The nanobody in this tutorial covers a leucine-rich surface, formed by helix, strand and loop, on the DNA polymerase beta domain protein region from Leptonema illini.

The target's sequence is: MTLEAEARKRMVACLTETPIESAYLFGSYATGQAEADSDVDILVKLPPEVNLLQLAKIKRSLEKATGKRVDLLTEEGIAPDIRPFVNRQKILIYERHR

The starting binder, our first lead, is: QVQLVESGGGSVQPGESLRLSCQASGRPVSSGFIAWYRQAPGKQRELVARILTESLIKYGDSAWGRFTISRDNTRNTVYLQMTSLNVEDTAVYYCNGQWLGEDDGDELDDYWGRGTQVTVSS

Predicted complex (target, then binder):
Amino acid sequence: MTLEAEARKRMVACLTETPIESAYLFGSYATGQAEADSDVDILVKLPPEVNLLQLAKIKRSLEKATGKRVDLLTEEGIAPDIRPFVNRQKILIYERHR
Amino acid sequence: QVQLVESGGGSVQPGESLRLSCQASGRPVSSGFIAWYRQAPGKQRELVARILTESLIKYGDSAWGRFTISRDNTRNTVYLQMTSLNVEDTAVYYCNGQWLGEDDGDELDDYWGRGTQVTVSS
């Protein structure tokens, strides 16, 4: 299964309220293999000044928007062994334009 | 209340492996930022590894390449698999957990276990 269109719209609206510069969906929701209890895996690009508290708040906001558990990943936080999988699967869902 | 209980410490010889466990109660590990720290005698406490999400892990300099942090949400437990241990790894290892407050939390609540001793000697 994929992420519902309405949940995706709420997620994008949530992201506009954050300092996130871009967001990609990856994992089972990106491949269409998600189960009902699957986590939503999101790769985010953040300004360097974002701290752990802000990250925790962003995660909570995205979980409220999707109604699902959210796993956040940042580019600098990607473990080397999963980077190829993330890059193969990722789908752009939000990008801040200026 | 949140409690963190470490186990798995002990005495081993250089080159051997140990797996530490940190079992949490009161909050799910899946919603927290869980870390292992260590403190050797006469030294400051240092980060060994932190797991923020299943895919977002940070290792301290001393752990890189030798230690692996992992999480089992079913057992509400975070593990530290340590390999290629040497004498410099002798320390008390502490589990740390940080959780955003359950309501409109504006800070991370910080919890520490009592620690588990790891001793590497021949």

Every structure and outcome here is a computational prediction, and none comes from an assay. Residues are numbered sequentially along each chain, without an antibody scheme. Replacements are always in the binder, and each variant is compared with the current lead.

Can F33Y+E54A+D109Y be regarded as beneficial for engaging the target? No, it is predicted to be very detrimental. Binder Phe33 of CDR1 rests against target Leu52 and Ala56, binder Glu54 sits near the like-charged target Asp39 and Asp71, and binder Asp109 has no steady partner. The variant cannot be placed reliably, so the cause stays unclear.

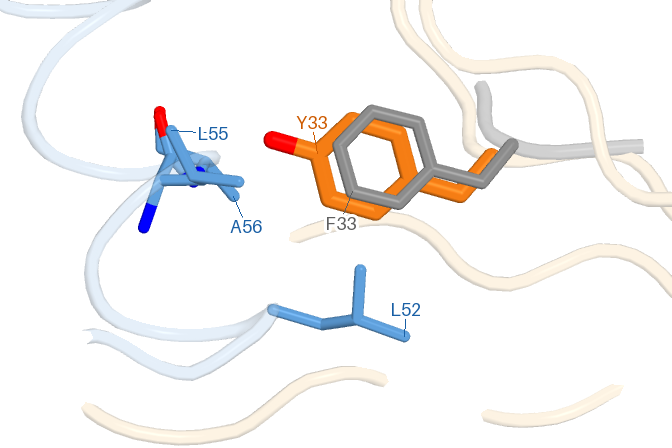
F33Y beside target Leu52, Leu55 and Ala56, with the old side chain gray, the new one orange and target residues blue. Each close-up shows one of several predicted models, with close polar atoms joined by dashes; the text goes by what most predictions agree on, which may be fewer bonds.

Suppose someone swaps in L100K+G105S. Is that an upgrade? No, a large predicted downgrade. In CDR3, binder Leu100 lies against target Ala56, Lys57 and Arg60, while binder Gly105 brushes the last two. A lysine might be repelled by those positive charges, though no dependable pose emerges to show it.

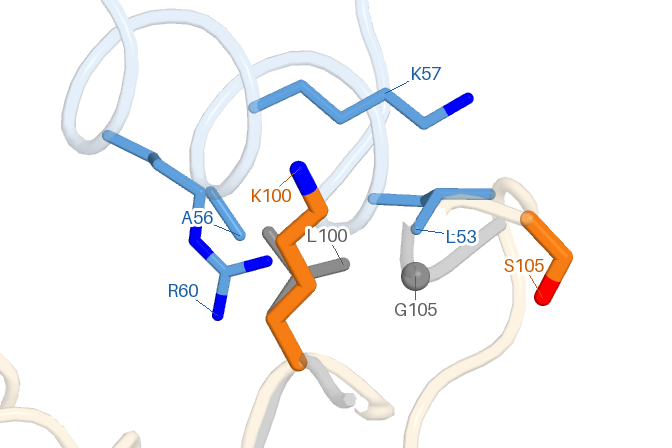
L100K+G105S laid onto the earlier pose, near target Leu53, Ala56, Lys57 and Arg60.

Is complex formation favoured or disfavoured by S31T+T53I+E54A? Disfavoured, by prediction. Binder Ser31 has no lasting contact, but binder Thr53 hydrogen-bonds to the backbone of target Leu72. Isoleucine lacks the hydroxyl, which may matter, although the variant's placement is uncertain.

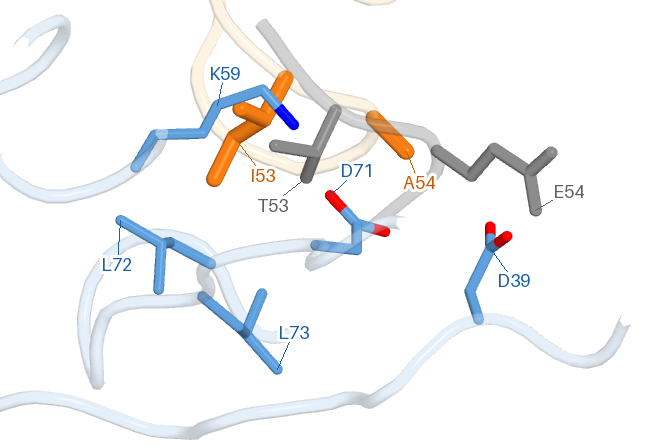
T53I+E54A near target Asp39, Asp71, Leu72 and Leu73.

Plainly, does K58L+D110N help or harm binding? Neither, really: the prediction is about the same. Neither position engages the target steadily before or after, and the starting design remains the current lead.

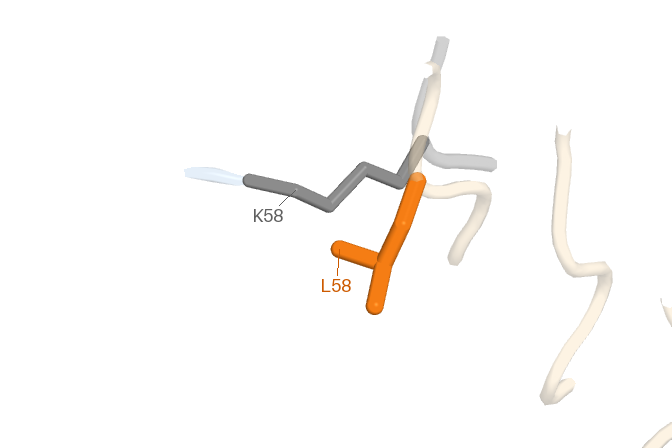
K58L, with no target residue close enough to draw.

Can S55M+L56I+L100P be counted as beneficial? No, it is computed to be highly detrimental. Binder Ser55 rests on target Leu73, while binder Leu56 only skims the surface. Proline may distort CDR3 where binder Leu100 makes a backbone hydrogen bond to target Arg60, but there is no trustworthy pose to confirm this.

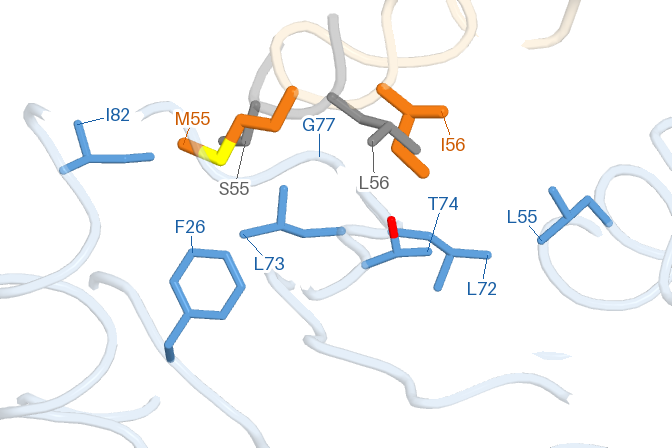
S55M+L56I near target Leu55, Leu72, Leu73 and Thr74.

Would swapping in F33Y+G105P be an upgrade? Yes, a large predicted upgrade, and this variant becomes the current lead. The pose shifts: binder Tyr33 meets target Asn51, Leu52 and Leu55, and binder Pro105 grazes target Leu53. Binder Arg50 gains hydrogen bonds to the target backbone at Pro48 and Val50, while binder Ser55 pairs backbone to backbone with target Thr74.

The binder gives up its Thr53 hydrogen bond, but its Arg27 and Glu54 escape the like charges of target Arg60 and Asp71, respectively. The gain probably reflects this whole rearrangement. F33Y also appears in the poorly faring first variant, so its companions matter.

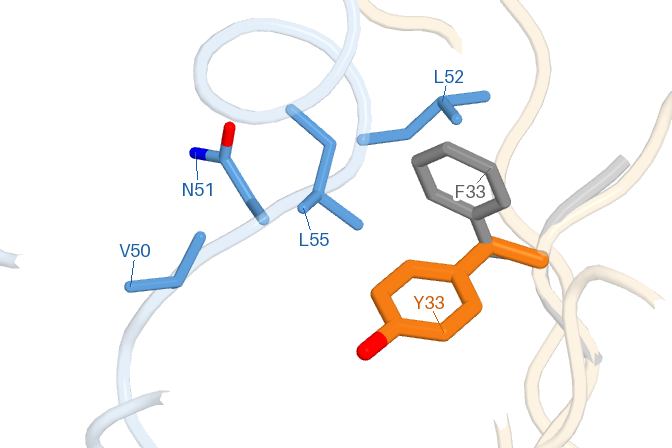
F33Y near target Asn51, Leu52 and Leu55, with the old binder laid onto the new pose.

Is the complex favoured or disfavoured by Y33L+S55G+K58T? Favoured in the prediction, and all three replacements carry forward. Binder Leu33 keeps target Asn51 and Leu52 but not Leu55. Binder Gly55 gives up target Leu73 while retaining the backbone bond. Binder Thr58 loses what lysine makes in the shifted pose: a salt bridge to target Glu76 and a hydrogen bond to target Leu46. Binder Gln98 newly leans on target Leu52. With mostly losses, the contacts explain little; perhaps glycine lets CDR2 pair with the target backbone under less strain.

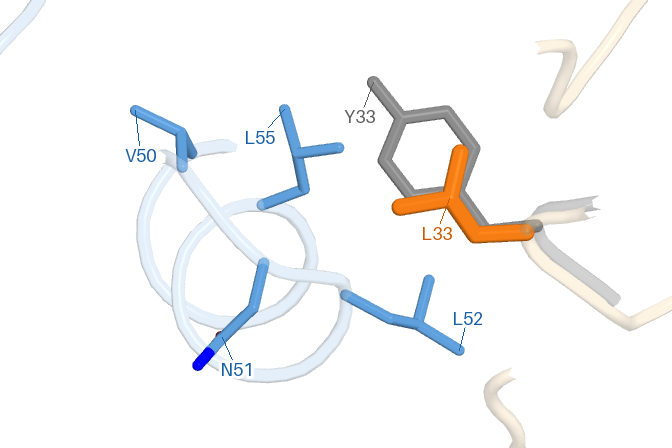
Y33L beside target Val50, Asn51, Leu52 and Leu55.

Does G55S+Q98E help or harm? It greatly harms predicted binding. Binder Ser55 regains target Leu73, and binder Glu98 still hydrogen-bonds to the backbone of target Leu52 but now leans on target Asn51 instead. Burying a charge or losing glycine's flexibility could be costly; this variant cannot separate the two.

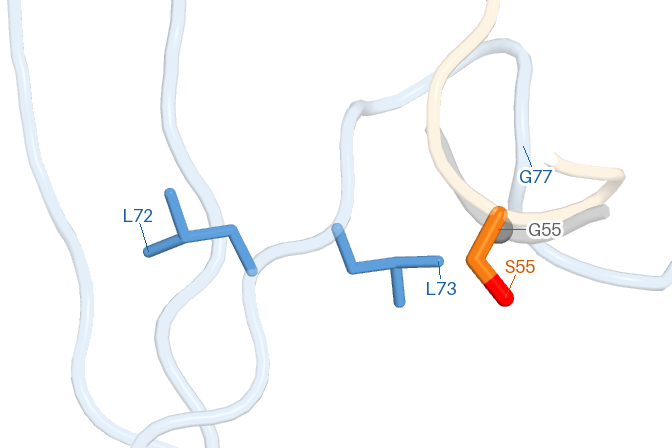
G55S near target Leu72, Leu73 and Gly77.

Can R50F+L52P+P105G be regarded as beneficial? No, the predicted detriment is large. In the current lead, binder Arg50 hydrogen-bonds to the target backbone at Pro47, Pro48 and Val50, and binder Leu52 presses against the target's own Leu52. The variant sits differently, with its Phe50 on target Lys9 and Val12, its Pro52 just reaching that valine, and its Gly105 without a steady partner. Losing both anchors plausibly dislodges it.

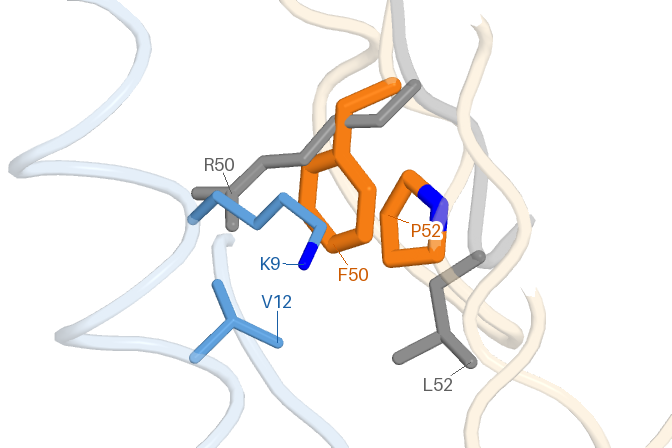
R50F+L52P near target Lys9 and Val12, with the old binder laid onto the new pose.

Suppose L33Y+T58L goes in. Is that an upgrade? Yes, a predicted upgrade, making it the current lead. Binder Tyr33 recovers target Leu55, and binder Leu58 settles against target Leu46, whereas threonine only grazes target Glu76. Binder Gln98 moves its packing from target Leu52 to Asn51. The added nonpolar contact seems to outweigh two losses: binder Leu47 leaves target Pro48, and binder Arg50 releases target Val50.

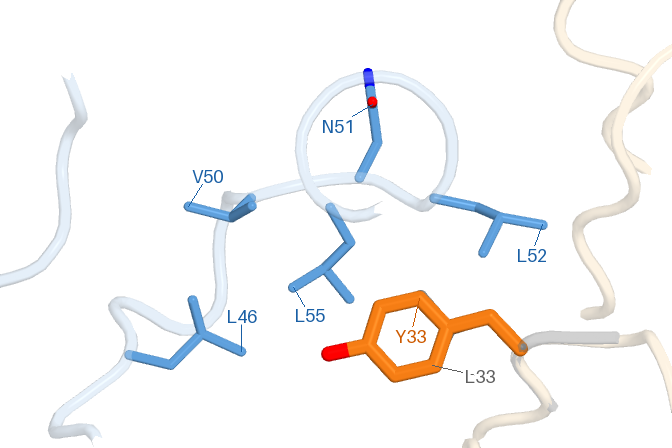
L33Y near target Leu46, Asn51, Leu52 and Leu55.

Is complex formation favoured or disfavoured by E54P+G55S+L58T? Disfavoured, as modelled. Binder position 54 skims target Gly77 either way, and binder Ser55 again reaches target Leu73, but binder Thr58 lets go of target Leu46. That lost packing, the missing glycine or both may be responsible.

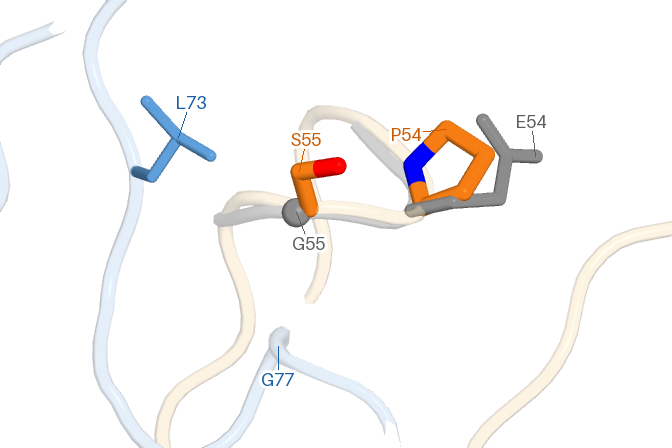
E54P+G55S beside target Leu73 and Gly77.

Put simply, does R50M+L100P help or harm? It harms predicted binding severely. Methionine cannot reproduce binder Arg50's hydrogen bond to the backbone of target Pro48, and proline may spoil binder Leu100's fit, now against target Leu52 and Leu53. Both are inferences, since the variant finds no reliable placement.

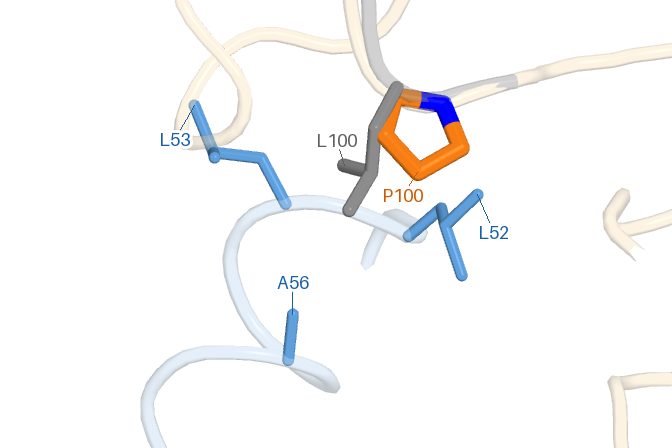
L100P laid onto the earlier pose, near target Leu52, Leu53 and Ala56.

Can L52S+L108I be called beneficial? No, it is predicted to be strongly detrimental. Binder Ser52 loses leucine's contact with target Leu52. Binder Leu108 spans target Asn51, Leu52 and Leu53, whereas isoleucine reaches only the middle one. CDR2 picks up other contacts but loses its Gly55 backbone bond to target Thr74. Thinner coverage of the target's leucines is a likely cause.

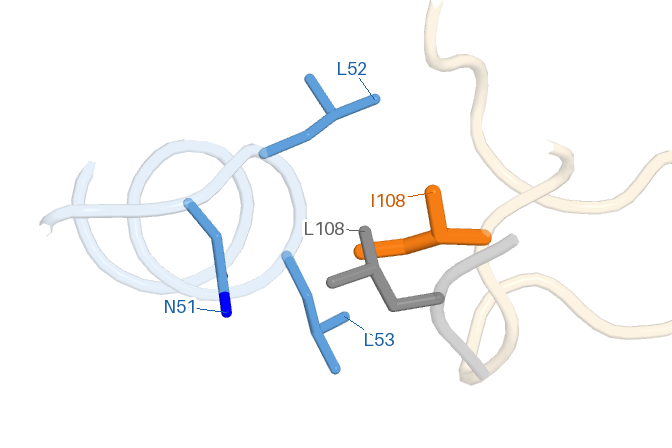
L108I beside target Asn51, Leu52 and Leu53.

Would E54L+L56N be an upgrade? No, a steep predicted downgrade. Binder Glu54 hardly meets the target, but binder Leu56 now nestles against target Leu72 and Thr74. Polar asparagine probably suits that spot poorly, though the pose is too uncertain to tell.

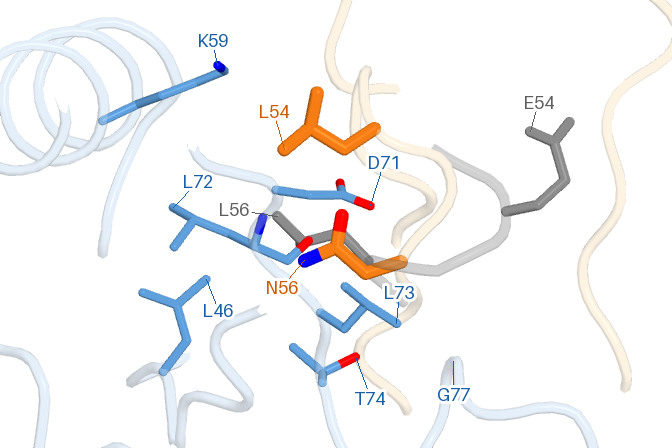
E54L+L56N laid onto the earlier pose, near target Leu72, Thr74 and Gly77.

Is the complex favoured or disfavoured by I57M+L58R? Disfavoured, by computation. Binder Met57 keeps isoleucine's contacts with target Thr74, Glu76 and Gly77. Binder Arg58 trades packing against target Leu46 for hydrogen bonds to the backbone of target Leu46 and Pro47 and a salt bridge to target Glu76. Binder Gln98 and Leu108 also lose some packing. The new polar bonds may not repay the cost of stripping water from arginine.

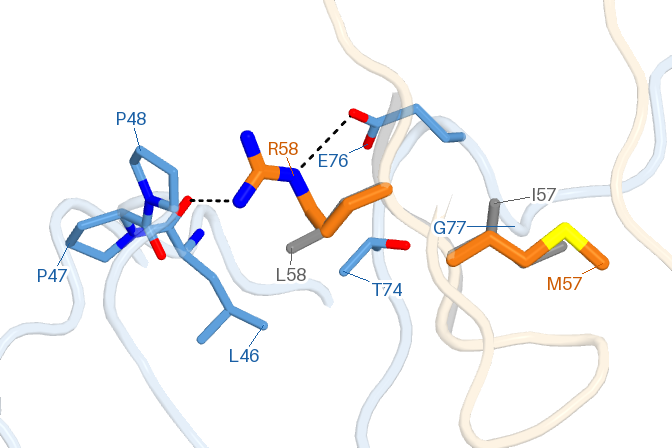
I57M+L58R near target Leu46, Pro47, Thr74 and Glu76.

Does G55Q+L58T+L108F help or harm? It does great harm to predicted binding. Binder Gln55 keeps the backbone bond and adds target Leu73, but binder Thr58 loses target Leu46 and binder Phe108 loses target Leu52. Reduced nonpolar contact and a less flexible CDR2 could both contribute.

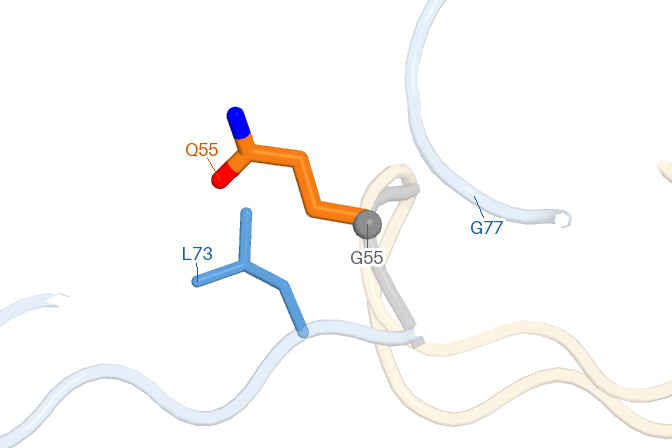
G55Q beside target Leu73 and Gly77.

The best design overall comes from the L33Y+T58L variant and differs from the start by F33Y+S55G+K58L+G105P. It is predicted to bind far better than the start, with a confidently modelled interface.

Its sequence is: QVQLVESGGGSVQPGESLRLSCQASGRPVSSGYIAWYRQAPGKQRELVARILTEGLILYGDSAWGRFTISRDNTRNTVYLQMTSLNVEDTAVYYCNGQWLGEDDPDELDDYWGRGTQVTVSS

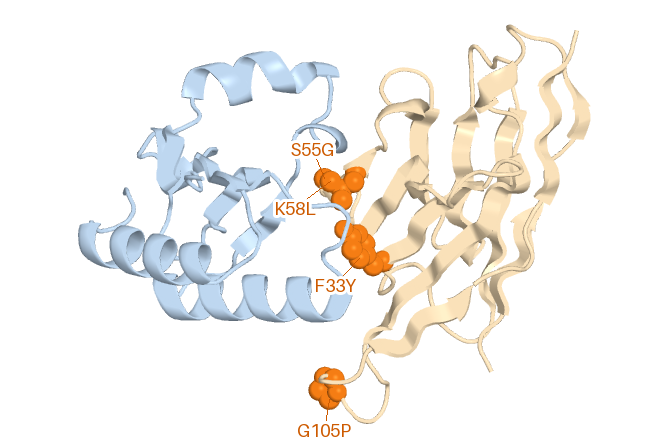
The whole final complex, with the target pale blue, the binder pale orange and side chains that differ from the start as orange spheres.

So what does this target want? The predictions favour nonpolar cover over target Leu52 and its neighbours, supplied by binder Tyr33, Leu52, Leu100 and Leu108, with neutral binder Gln98 bonding to the target backbone. They also favour a CDR2 whose backbone bonds to target Thr74 through binder Gly55 and Ile57, while binder Leu56, Leu58 and Tyr59 rest on target Leu72, Leu46 and Glu76, respectively. Binder Arg50 supplies a hydrogen bond to the backbone of target Pro48.

The predictions argue against proline at binder positions 52 or 100, polar replacements for the interface leucines, a nonpolar residue at 50, a charge at 98 and a side chain at 55. Because these replacements arrive in groups, each warning is an inference from combined changes.